Q: What is the target, and where does the binder sit?

A: It is the coatomer beta subunit of flowering plants, possibly just one domain. The binder, a nanobody, is modelled against a mostly helical surface with a few loop residues.

Q: Here are the sequences, each numbered sequentially, without an antibody scheme.

Target: MASSSSGTPIPAPEAVQVLVSSLVDESPLVRDASMASLKDVATLNPLLVLDRCSAVARGGRRRFGNMAGVFQVMSFGVGALDKKDVDPSFMVKLAKLATAEMISSKGLNADWQRAAAWLLVSIGSHLPDLMMEEIFLHL

Starting nanobody: QVQLQESGGGLVQAGGSLRLSCAVSGITVSRAAMYWYRQAPGKQRELVAIILTEAFKDYADSAKGRFTISRDNTKNTVYLQMDNLKPEDTAVYYCNAGAFGDEYWGQGTQVTVSS

In silico complex, binder last:
Amino acid sequence: MASSSSGTPIPAPEAVQVLVSSLVDESPLVRDASMASLKDVATLNPLLVLDRCSAVARGGRRRFGNMAGVFQVMSFGVGALDKKDVDPSFMVKLAKLATAEMISSKGLNADWQRAAAWLLVSIGSHLPDLMMEEIFLHL
Amino acid sequence: QVQLQESGGGLVQAGGSLRLSCAVSGITVSRAAMYWYRQAPGKQRELVAIILTEAFKDYADSAKGRFTISRDNTKNTVYLQMDNLKPEDTAVYYCNAGAFGDEYWGQGTQVTVSS
Repeated sequence: MASSSSGTPIPAPEAVQVLVSSLVDESPLVRDASMASLKDVATLNPLLVLDRCSAVARGGRRRFGNMAGVFQVMSFGVGALDKKDVDPSFMVKLAKLATAEMISSKGLNADWQRAAAWLLVSIGSHLPDLMMEEIFLHL
Repeated sequence: QVQLQESGGGLVQAGGSLRLSCAVSGITVSRAAMYWYRQAPGKQRELVAIILTEAFKDYADSAKGRFTISRDNTKNTVYLQMDNLKPEDTAVYYCNAGAFGDEYWGQGTQVTVSS
């Protein structure tokens, strides 16, 4: 699978899913490589990366300390969206994932809570009123 | 290149005040989650304050009521106003930013509070 942004074909959704699953690998080297690859894919097709990451975030599985990577890639992906691709109803869904994660544990210092805050801020770069509403209603 | 540079630290007597500054270049503070951390000798680094927007600021229990985080978007700078300082506040204070899936750290500024 190619991860370069220049002249590289966009990977199939199944290949993106494998990369997203690798964000929670025990090895820091695998996690870092997967993060870099997914950021490259998100530069070209942020919606595909966001779709796959959000599905993992919603999945109902036990959360591990490494879910931070999933939120970090989503934050990057939202930042990479062109204005025309910013769908408000999808952004609401992502914002709710972010605020739910920020609420779910004590403190502001857990890596996944910090990464979720980064996602909310990225959404706010496109839709500041949505970010403000989510903060006011839920945080 | 993203750079975060802290300043404003120093020696101050208990009960006194300091204002820390974090000058940021390479990213826009209004589009980042901005944090202050501190690390005392022999201790783990701990979160002190976070600002996401002017409407969302939060603080560690040890800082509540005494410390205020703020930002000036025109100067691209984040501040930590520290009042009623205690010897326990002695630490290196670090500015930290999260933006678009990346994290950045400053070099730190020393705060020493004498009794």

How certain are the answers?

A: Structures and outcomes alike are computed, not measured, so real binding may differ. Each design is compared with its parent, the best design so far.

Q: What would you expect from the binder replacements R31S+G101R?

A: Expect much weaker binding. In the parent, R31 of CDR1 grazes target V121 and S125, while the backbone of G101 in CDR3 hydrogen-bonds to target K39 and S75. Arginine may crowd that close approach, but the variant has no reliable pose to confirm it.

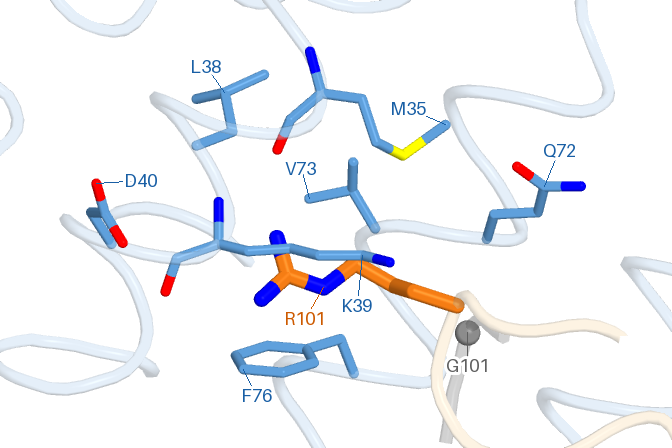
G101R overlaid on the parent's pose near target K39, Q72 and F76, with the old side chain gray, the new one orange and target residues blue. Throughout, dashed lines are the polar contacts of just the one model drawn; the text goes by what most predictions agree on, which may be fewer bonds.

Q: Is A55S+F100V tolerated without loss of affinity?

A: No, predicted affinity falls sharply. Binder A55 in CDR2 only brushes target M132, whereas F100 in CDR3 rests on target G79. Glycine leaves a helix surface open for a neighbour to cover, and short, branched valine may cover it poorly. The new contacts are uncertain.

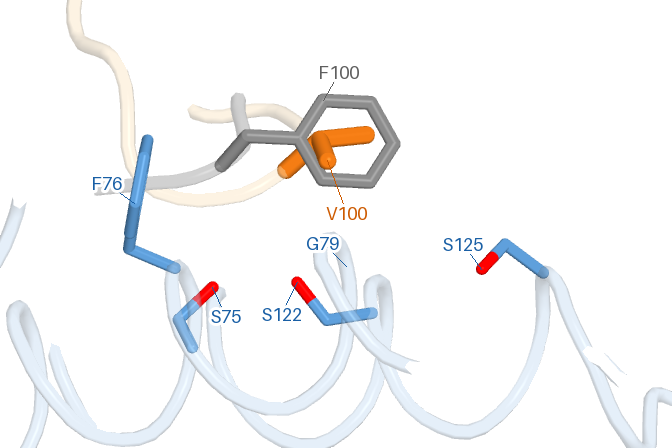
F100V beside target G79, S122 and S125.

Q: Is R31M+G98M favourable or unfavourable for binding?

A: Strongly unfavourable, by prediction. Binder R31 loses its charge, and G98, which lightly touches target W118 from CDR3, gains a long side chain. The loop may need glycine's small size or flexibility, though the model cannot place this variant with confidence.

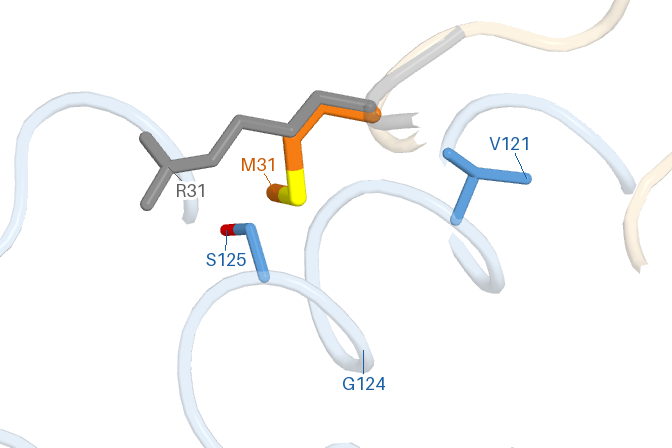
R31M overlaid on the parent's pose near target V121, G124 and S125.

Q: Would A33I+T53I bind weaker than the parent, or stronger?

A: Much weaker, the model predicts, with no dependable pose. Binder A33 skims target W118 and V121, and T53 lies against target M132. Isoleucine suits such nonpolar neighbours chemically, so the trouble may be its bulk at either position.

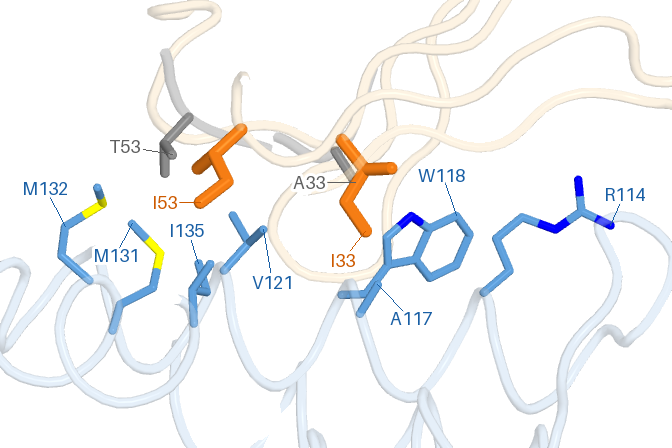
A33I+T53I among target W118, V121, M131 and M132.

Q: What should I expect from R31K+F100G?

A: Expect a large loss of binding. Lysine preserves the charge at binder position 31, but glycine removes the ring covering target G79 and makes CDR3 more flexible. That makes F100G the likelier cause, although the variant's contacts are unresolved.

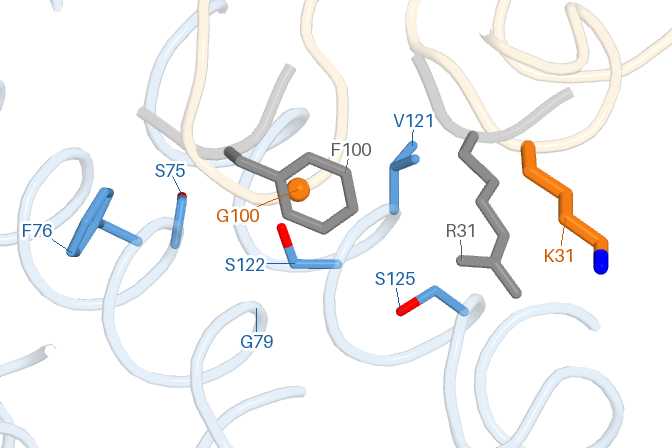
R31K+F100G near target G79, V121, S122 and S125.

Q: Does affinity survive I50S+G101A?

A: No, it is predicted to drop steeply. Binder I50 in CDR2 packs against target L108, a hydrophobic pairing that small, polar serine would probably weaken. Alanine could also disturb the backbone bonds from G101 to target K39 and S75. No trustworthy pose separates these possibilities.

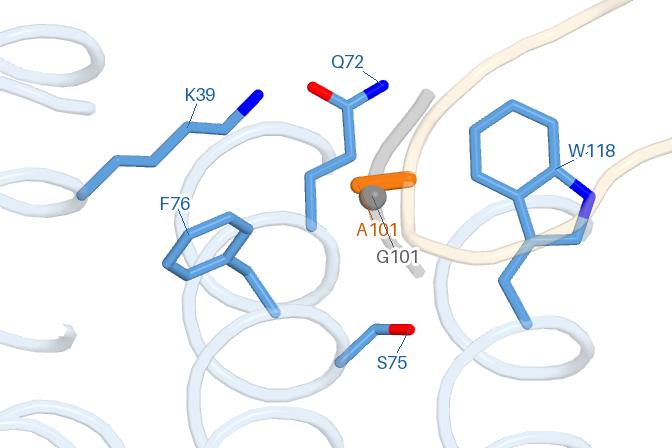
G101A beside target K39, Q72 and S75.

Q: Does A32Y+E103Y help or hurt binding?

A: It hurts predicted binding badly and leaves the pose uncertain. Binder A32 hardly meets target V121, but E103 in CDR3 forms a salt bridge with target R114 and leans on W118. Tyrosine cannot supply that negative charge, which may explain the loss.

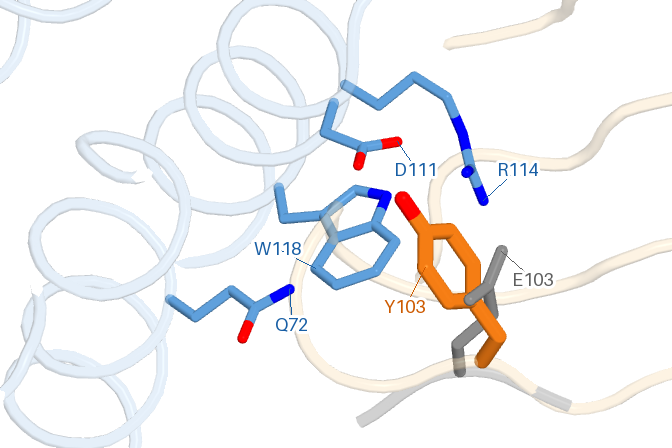
E103Y overlaid on the parent's pose near target R114 and W118.

Q: Would N96Y+G101Y be weaker or stronger than the parent?

A: Far weaker in the prediction. Binder N96 hydrogen-bonds to target R114, and G101 brings its backbone up to target K39 and S75. Large rings may not fit these polar contacts, and no convincing arrangement emerges for them.

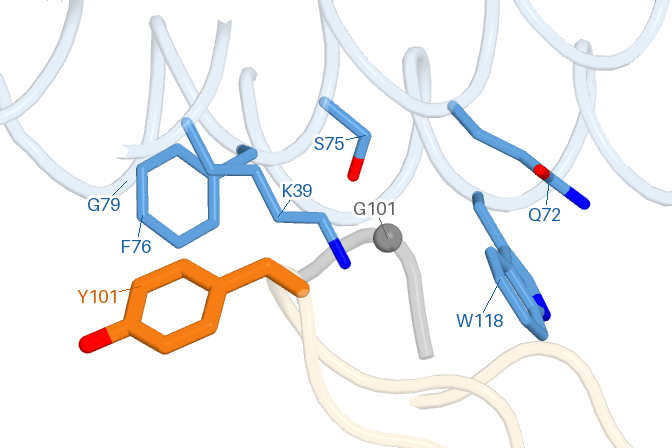
G101Y among target K39, S75, F76 and W118.

Q: What would you expect with G98I+F100L?

A: Expect weaker binding, though the drop is smaller than in the earlier designs. Isoleucine adds bulk beside target W118, while leucine keeps a sizeable hydrophobic group where the binder meets target G79. Leucine might partly stand in for the ring, but the pose is too uncertain to tell.

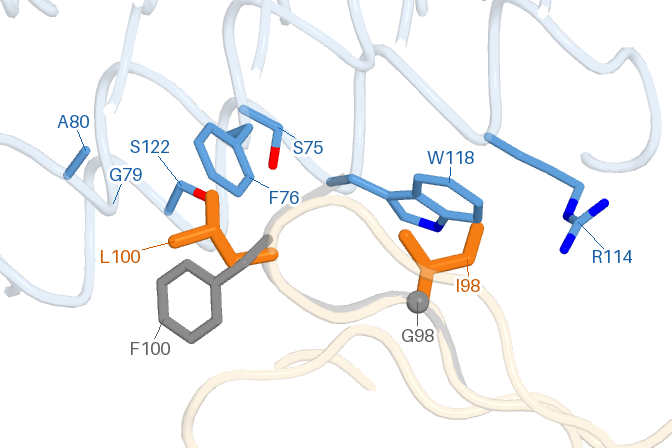
G98I+F100L overlaid on the parent's pose near target F76, G79 and W118.

Q: Is R31K+D102N tolerated?

A: Yes, and predicted affinity improves greatly, so this becomes the parent. Binder K31 packs against target S125, which arginine only grazed. N102 hydrogen-bonds to target K39 in place of aspartate's salt bridge. Lysine may fit better, or a neutral amide may cost less to pull out of water; neither replacement is isolated. R31K also appears in the unsuccessful R31K+F100G, which casts more suspicion on F100G.

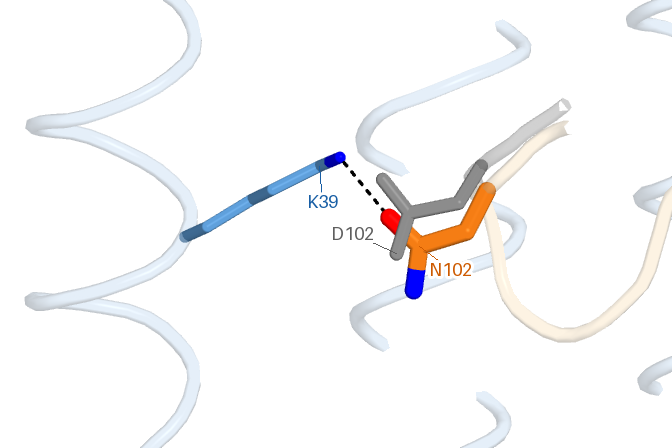
D102N beside target K39.

Q: On this parent, is Y35N+E103G favourable or unfavourable?

A: Very unfavourable, as modelled, with no settled pose. Binder Y35 in CDR1 packs against target R114 and W118 and hydrogen-bonds to the latter. E103 engages the same pair. Removing both the ring and the charge probably strips away much of that shared support.

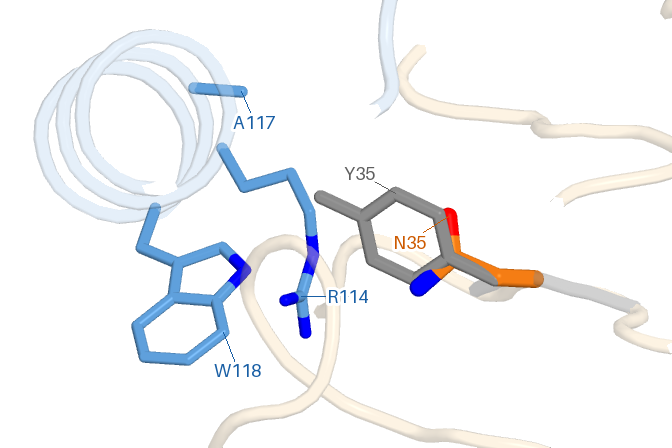
Y35N overlaid on the parent's pose near target R114, A117 and W118.

Q: Would A99V+F100G bind more weakly or more strongly?

A: Much more weakly, by prediction. Binder A99 has no persistent target contact, but F100 now lies against target G79, S122 and S125. The new contacts are unknown, yet a second loss involving F100G suggests that this patch needs a side chain.

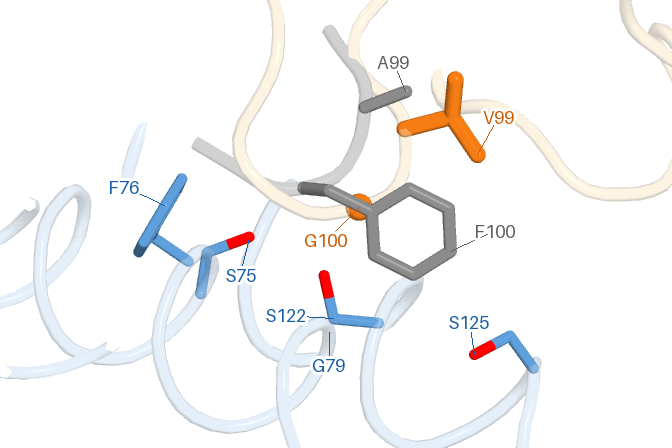
A99V+F100G near target G79, S122 and S125.

Q: What would you expect from A99Y+F100N?

A: Expect stronger binding, and both replacements carry forward. Binder N100 still covers target G79 and trades the ring's packing on S122 and S125 for a hydrogen bond to S122. A polar group can apparently serve here too. Y99, like alanine, makes no lasting target contact, so the contacts do not explain any part it plays.

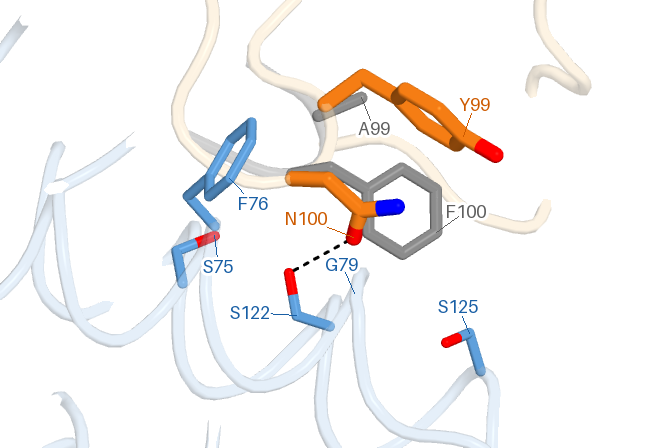
A99Y+F100N near target G79, S122 and S125.

Q: Can the binder take T53A+G101S without losing affinity?

A: No, the computed loss is large, and the pose is unreliable. Alanine would trim the packing of binder T53 against target M131 and M132. G101 now bonds through its backbone to target K39, Q72 and S75. Every replacement of this glycine accompanies a loss, suggesting tight space or a special backbone shape, although none is made alone.

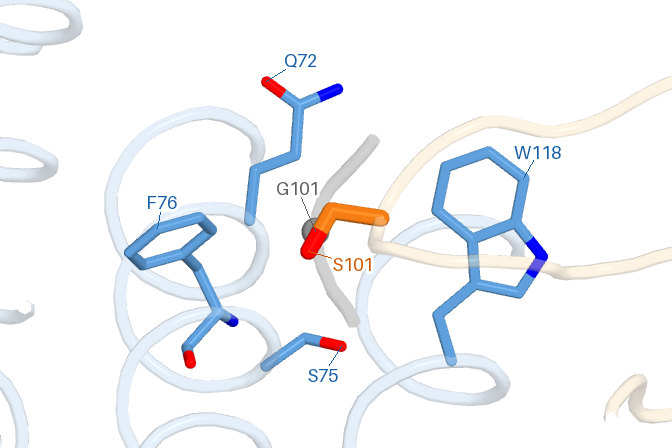
G101S beside target Q72, S75, F76 and W118.

Q: Is Y59R+G98E good or bad for binding?

A: Very bad, according to the model, which finds no firm placement. Binder Y59 has no consistent target contact to lose, and G98 just brushes target W118. Glutamate joins methionine and isoleucine in faring poorly at position 98, so size may matter more than charge, though each comes with another replacement.

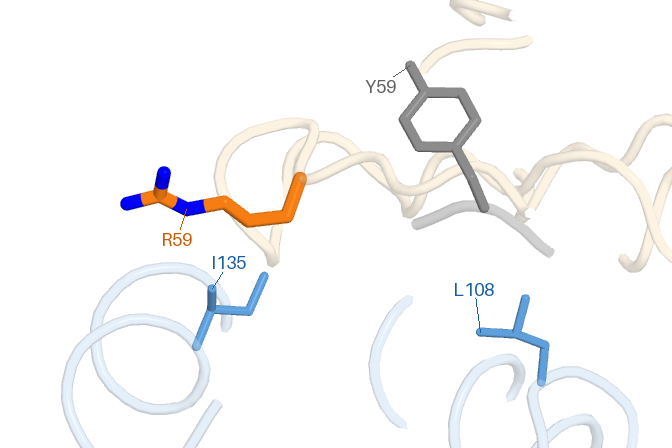
Y59R overlaid on the parent's pose near target L108 and I135.

Q: Would D58F+N100F bind weaker than the parent, or stronger?

A: Stronger, by prediction, and it becomes the parent. In CDR2, binder D58 packs against target L108, whereas F58 covers both G107 and L108, plausibly a better match for a nonpolar spot. The restored F100 gives up the hydrogen bond and packs against target G79, S122 and S125 again. Elsewhere, binder Y37 gains packing on target N109, and binder A55 on target M132. Neither replacement can take sole credit.

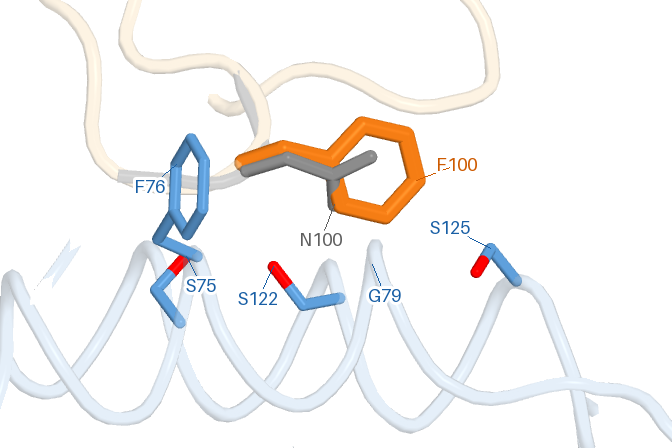
N100F beside target G79, S122 and S125.

Q: Which design is best overall?

A: That last one, which differs from the start by R31K+D58F+A99Y+D102N. Its predicted binding is far better, and its interface is modelled with confidence.

Final nanobody: QVQLQESGGGLVQAGGSLRLSCAVSGITVSKAAMYWYRQAPGKQRELVAIILTEAFKFYADSAKGRFTISRDNTKNTVYLQMDNLKPEDTAVYYCNAGYFGNEYWGQGTQVTVSS

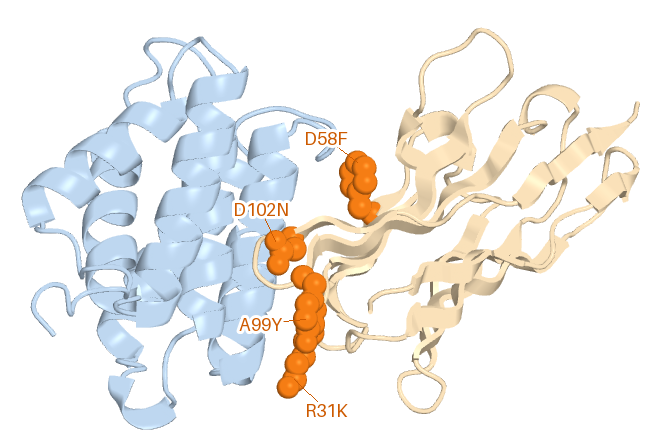
The whole final complex, with the target pale blue, the binder pale orange and side chains that differ from the start as orange spheres.

Q: What does this target want from a binder?

A: The predictions favour a network around target R114 and W118, built from the binder's aromatic Y35 and Y37, hydrogen-bonding N96 and acidic E103. They also favour largely hydrophobic cover: binder L47, I50 and F58 on the target's G107 to N109 loop, L52 on target A117 and V121, and F56 on target L108, I135 and L139. The binder's small T53 and A55 suit target M132.

In CDR3, they favour glycine at 101 for backbone bonds to target K39 and S75, and phenylalanine or asparagine at 100 against target G79 and S122. Neutral N102 by target K39 does well together with K31 by target S125.

Designs fare worse when they enlarge binder G98 or G101, put glycine, valine or leucine at 100, or remove the charge at 103. Because all replacements come in pairs, each of these preferences is an inference.